Side-chain swaps in a minibinder against a bacterial extradiol dioxygenase domain

The surface covered by the binder was a largely hydrophobic stretch of strands and helices, bordered by charged side chains. It belonged to a bacterial protein containing the subunit B domain of class III extradiol ring-cleavage dioxygenases. All structures and outcomes described here were computed, and remain plausible predictions untested by experiment.

Target sequence: MPGPPLTPLSRVWQFGEALRKACDEEAEKIAIVGTGGISHWPATPDSGKINEAWDRSFLDQLMQQDKDKLLSYIDEEVYAQAGQGGFEIRTLIAAAAAAKGKGDLQFYTAELPIFAVGCTVARFDISV

Starting binder, 85 residues: MEVYVASEEVLQEPAEERGKDSGVPALNPDDDEPPDGAVILGPMWFDEDGRLRLELDESFVDDPRMKRIMRRAAERALEIFDRLR

Here is the predicted structure of the unmutated complex.
């Protein structure tokens, strides 16, 4: 697999925590947005495939701030279940770590085929 | 401060739905005090020296002042992160 090494998920979490601290130091009101994923298979014969069950299971763990489960994903299994696009959960995990509070999933749909990926909107509690 | 997860397709809605300077107001239309900008996370990796590298997605931000603020916050986050190890 060409490209840079994948960031370990524990380090992604630490970065999210650091990002929270950095943003808290700014006078301006800043949003942190994780935009990756979830499951998708870009530039392969499986392009357009979405694993909705996997996406929803991951989103449930993300909304609950279940750090132990979030950091337990194995890259080979993510690749098998969610495609190369599934590695982008790193941006979502970093956002959850920055938030510290639980998420509120406002929207998920796998029924917009033009995007070839499930579409998600969630807002996290940051008061903790 | 606010934290979201949002697909890029949602953030790329037409300008009237995104607000003038970012797509973040569209993520929370009831917010009376929308954020001034967003740090939108892109690819992350460790380079050959073991440092974390991050590409920010600036495609949703047209305001040069907000781009500078986003870059400053990300650089500061990397400084804090490097001290953890």

At the outset, the binder's first strand lay between target strands I30–G34 and C119–I126, hydrogen bonding to both through its backbone. Its second strand also paired with target A31 and V33, and its third helix lay along the target helix spanning R11–E25. Each variant was made from, and compared with, the best design so far, called the incumbent. All swaps were in the binder.

Y4V, in the first strand, left computed binding essentially unchanged. Tyrosine had packed against target A31, V33 and R123. Valine gave up A31 but kept the others, along with the backbone hydrogen bonds to target I32 and G34. Valine suits a strand, and the aromatic ring appeared dispensable while that pairing held. The starting design remained the incumbent.

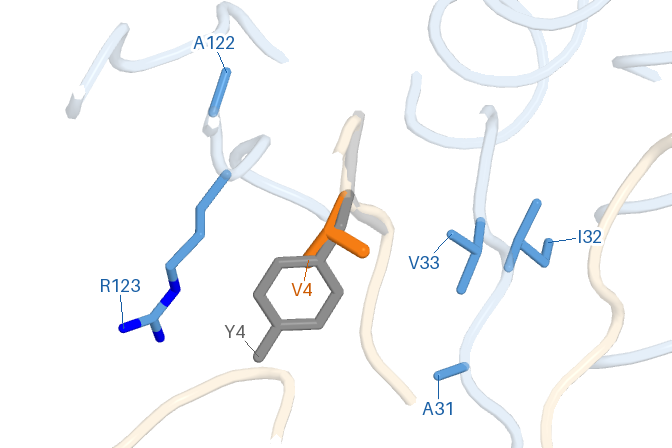
Y4V beside target A31, I32, V33, A122 and R123, with the old side chain in gray, the new one in orange and target residues in blue. The close-ups each come from a single predicted structure, whose polar contacts are dashed; the text counts only contacts that most of the models share.

F46E, in the second strand, was predicted to be advantageous. Phenylalanine had rested against target T7, P8 and R11. Glutamate retained that packing and added a salt bridge to R11 and a backbone hydrogen bond to target P5. Nearby, the backbone of binder G50 gained a hydrogen bond to R11. An acid probably suited this site because it could both lie along the arginine and complement its charge. The variant became the incumbent.

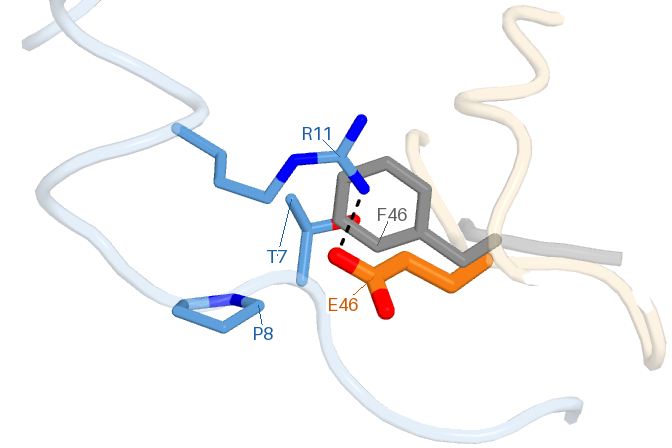
F46E with target T7, P8 and R11.

M44I+A73L brought a predicted gain. In the second strand, methionine had packed against target V12, F15 and R90, whereas isoleucine only grazed F15, R90 and their surroundings. In the third helix, alanine had scarcely reached the target, but leucine packed against C23, E26 and I30, while binder I69 lost its packing on target E28 and I30. Leucine filling space between the target's helix and strand was a plausible source of the gain, although neither swap was tested alone. Both were carried forward.

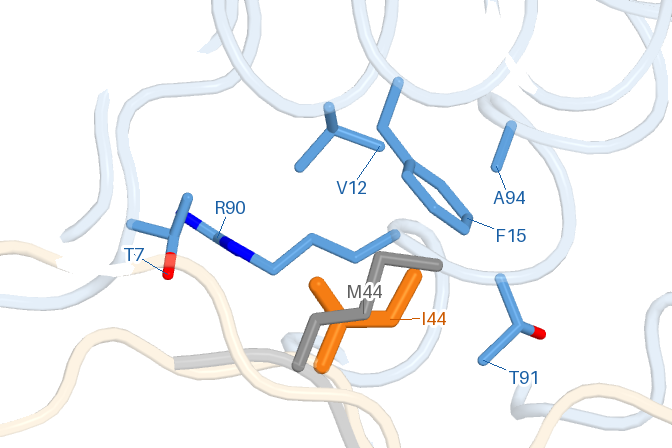
M44I among target T7, V12, F15, R90, T91 and A94.

With G37D+E46F+I80E, computed binding went down sharply. Binder G37, at the start of the second strand, had made backbone hydrogen bonds to target K29 and A31, and aspartate held no stable contact. Restoring phenylalanine at 46 removed the salt bridge to target R11. In the third helix, E80 formed a salt bridge with target K21 but lost isoleucine's packing on A22. Disrupted strand pairing, the missing charge pair and reduced hydrophobic cover could each have contributed. The variant was discarded.

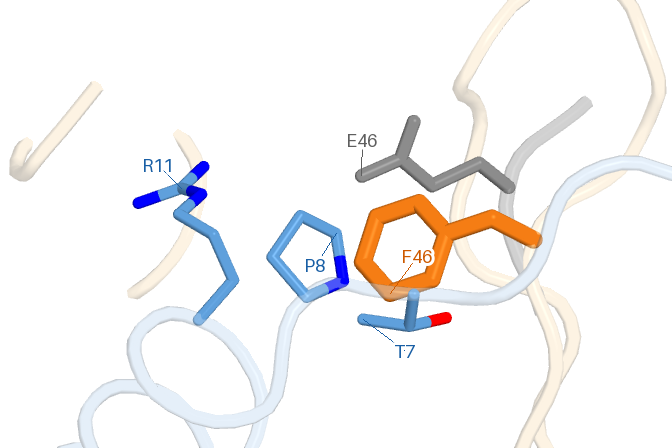
E46F with target T7, P8 and R11.

R85Q, at the binder's C terminus, raised computed binding. Arginine had placed its positive charge close to target R11. Neutral glutamine made only slight contact with target R11 and Q14, so relief of repulsion seemed the likeliest explanation. Elsewhere, binder E46 gained a hydrogen bond to target T7, and binder M1 packed against target I126. This variant took over as the incumbent.

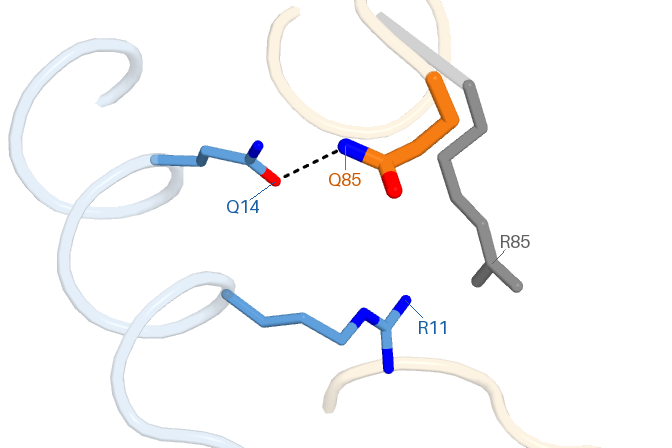
R85Q near target R11 and Q14.

V61I was predicted to be tolerated, without benefit. Neither side chain at this loop position made lasting contact with the target, so the extra carbon had no evident role in the interface. Binder M1 lost its packing on target I126, at no apparent cost. The incumbent was retained.

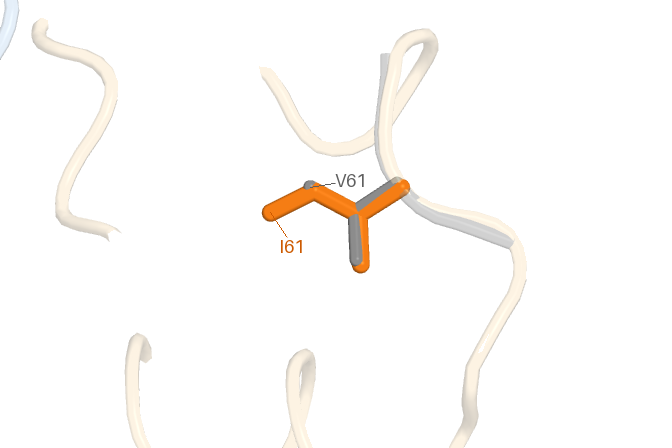
V61I, with no target residue close enough to be drawn.

I80A produced a large predicted loss. Isoleucine had reached from the third helix to target A18, K21 and A22, whereas alanine only brushed A18. Binder R76 also lost its packing on target A22, though it gained a salt bridge to E26. Small target residues such as A18 and A22 leave the binder to supply the bulk between the helices, and a lone methyl group was probably too little. Isoleucine stayed.

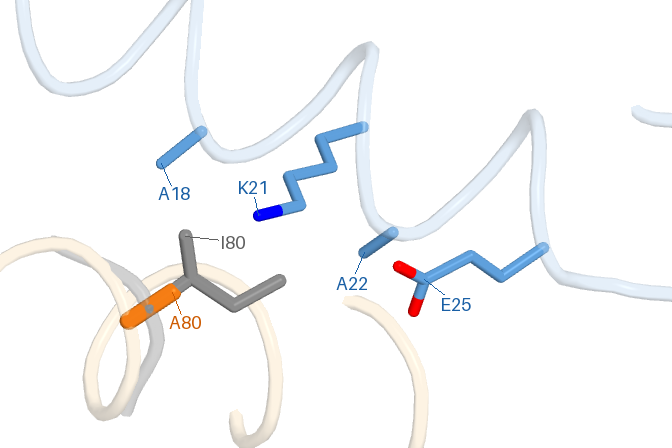
I80A facing target A18, K21, A22 and E25.

V3P+F81M was predicted to be severely damaging. In the first strand, valine had packed among target I32, A95, A99, F124 and I126. Proline kept a backbone hydrogen bond to F124 but lost I32 and A95. In the third helix, methionine retained phenylalanine's contacts with target Q14 and F15 and exchanged R11 for A18. Proline fits poorly within a strand, and flexible methionine lacks the broad face of an aromatic ring, so either swap could have been responsible. Neither was kept.

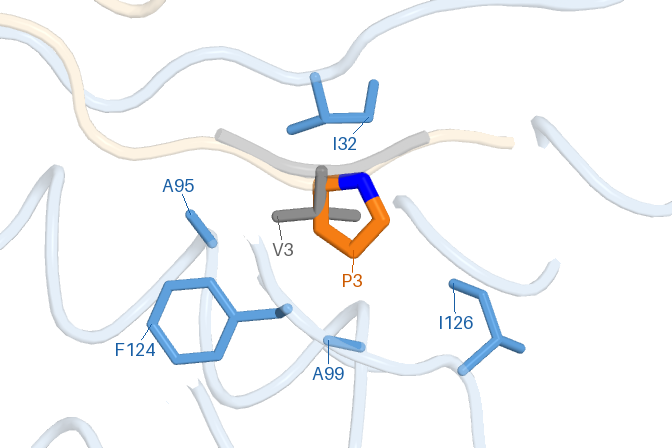
V3P among target I32, A95, A99, F124 and I126.

P35A made no appreciable difference to computed binding. In the loop leading into the second strand, alanine packed against target K29 and A31 just as proline had. A small nonpolar side chain appeared sufficient there, even without the rigidity of the ring. The incumbent stood.

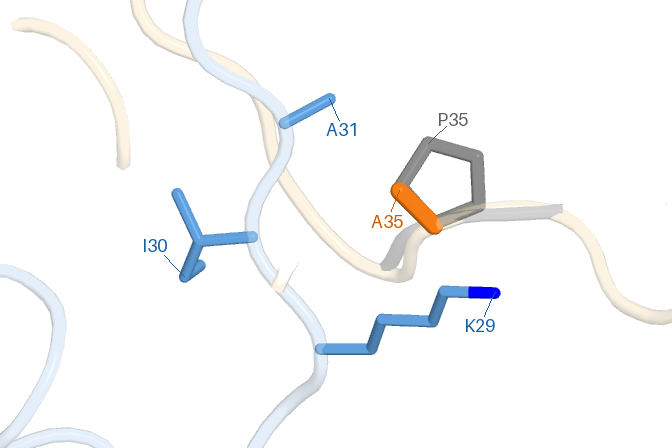
P35A beside target K29, I30 and A31.

For E33S, in the same loop, the prediction was neutral. Glutamate had hydrogen bonded to target K29 through its backbone, an interaction that serine preserved and supplemented with a side-chain hydrogen bond. Binder D36 meanwhile lost its packing on K29. The acidic side chain seemed unnecessary, but the swap was not adopted.

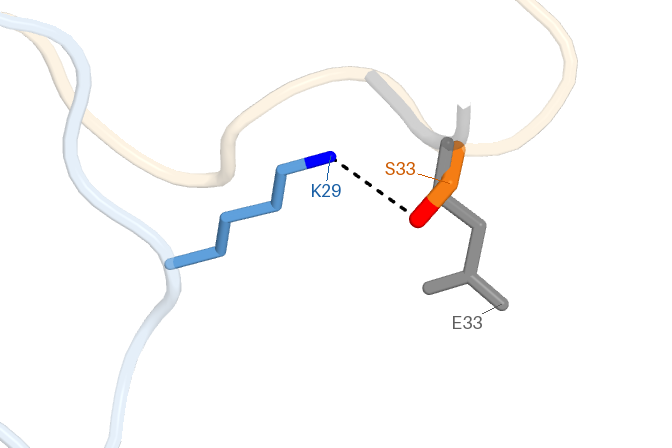
E33S with target K29.

E2V left computed binding about level. Glutamate, in the first strand, had formed salt bridges with target K29 and R123. Valine lost both, yet kept the packing on target A31 and the backbone hydrogen bonds to I30 and I32. Surface salt bridges compete with water and often contribute little, and valine's preference for strands may have offset their removal. The incumbent kept its glutamate.

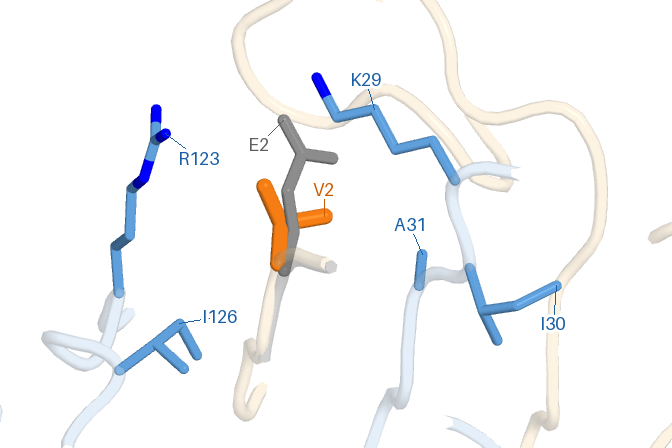
E2V with target K29, I30, A31, R123 and I126.

A6H+D32Y+G37Y was predicted to be tolerated, with no net gain. In the first strand, histidine kept alanine's backbone hydrogen bond to target G34 and added packing on V121. At loop position 32, tyrosine lost aspartate's salt bridge to target R123 and found no replacement. Y37 packed against target E28 and I30 while preserving the backbone bonds to K29 and A31 that D37 had lacked. Glycine was therefore not obligatory in this combination, although opposing effects may have cancelled. None of these swaps was carried forward.

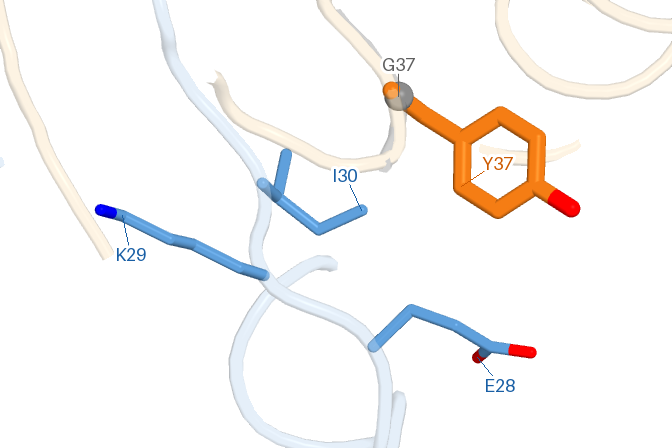
G37Y against target E28, K29 and I30.

Computed binding went up with P14K+P35A+D57L. Position 14, in the first helix, had no steady target contact as either proline or lysine, and A35 again reproduced proline's packing on target K29 and A31. At loop position 57, aspartate had made no lasting contact, whereas leucine packed against target T35. Elsewhere, binder N28 gained a hydrogen bond to target R123 and binder D31 a salt bridge to target K29, while packing on target F107 was lost. Since P35A alone had been neutral, the gain more likely came from leucine's new packing, an indirect effect of replacing the helical proline, or both. The variant became the incumbent with all three swaps.

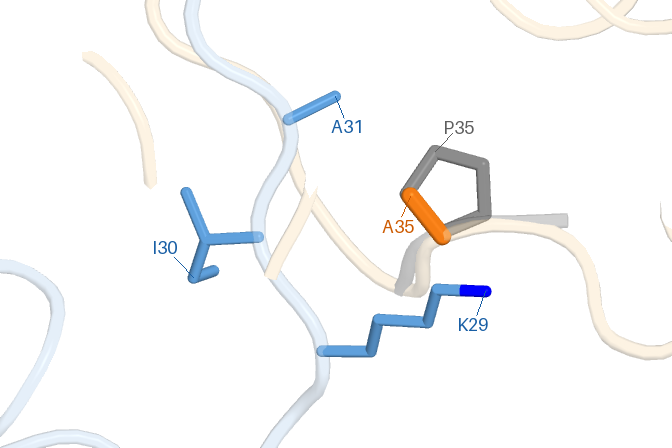
P35A next to target K29, I30 and A31.

I69L had no clear effect on computed binding. Isoleucine, in the third helix, had only skimmed target E28 and I30, and leucine did the same while also grazing E26. Reshaping a side chain of the same size created no firm packing, which was consistent with the outcome. The incumbent was unchanged.

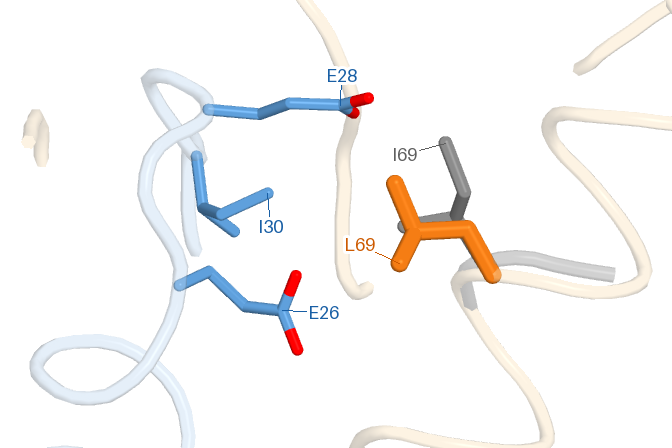
I69L near target E26, E28 and I30.

I80T was predicted to be tolerated, though no better than isoleucine. Threonine packed against target A18 but gave up K21 and A22. As with I80A, binder R76 lost its packing on A22 and gained a salt bridge to target E26. Those shared changes were thus unlikely to explain alanine's large predicted loss by themselves. Threonine branches at the beta carbon like isoleucine and stayed in firm contact with A18, which may have been enough, although the two swaps were made in different incumbents. Isoleucine was retained.

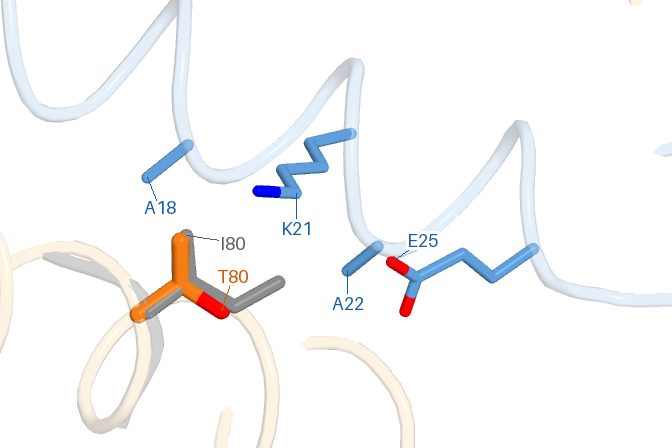
I80T facing target A18, K21, A22 and E25.

V61I, repeated on the current incumbent, left computed binding where it was. Both valine and isoleucine again lacked stable contact with the target, and the swap was not adopted.

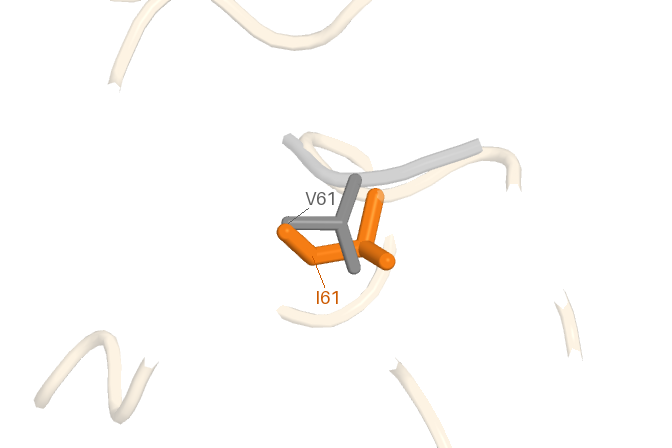
V61I, with no target residue near enough to be shown.

The best design overall combined P14K, P35A, M44I, F46E, D57L, A73L and R85Q. It was predicted to bind far better than the starting design, and its interface was modelled with confidence.

Final binder: MEVYVASEEVLQEKAEERGKDSGVPALNPDDDEPADGAVILGPIWEDEDGRLRLELLESFVDDPRMKRIMRRLAERALEIFDRLQ

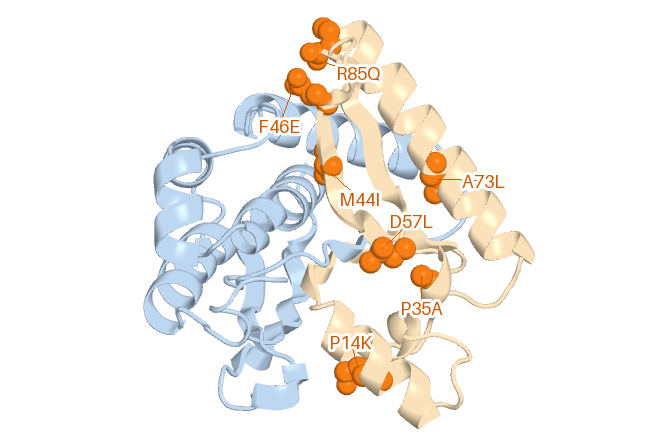
The final complex, with the target in pale blue, the binder in pale orange and side chains that differ from the start as orange spheres.

Taken together, the predictions favored a binder that paired its backbone with the target's strands, through positions 2–7 and 36–41, and covered the neighbouring hydrophobic surface. In the best design, binder V3 and V5 packed against target F124, while binder I44, L52, L54, A77, L78 and F81 surrounded target F15. Leucines at 73 and 57, against target C23/I30 and T35 respectively, accompanied predicted gains, though neither was tested alone. Position 80 appeared to need a side chain large enough to pack on target A18, with isoleucine or threonine sufficing.

The clearest charge preference lay around target R11, where the predictions favored glutamate at binder position 46 and neutral glutamine at 85. Positions 2, 4, 33, 35, 61 and 69 accepted the single swaps tried. The choices to avoid were a positive charge beside target R11 and alanine at 80, and less certainly proline at 3, aspartate at 37, glutamate at 80 and methionine at 81, which appeared only in combinations predicted to be damaging.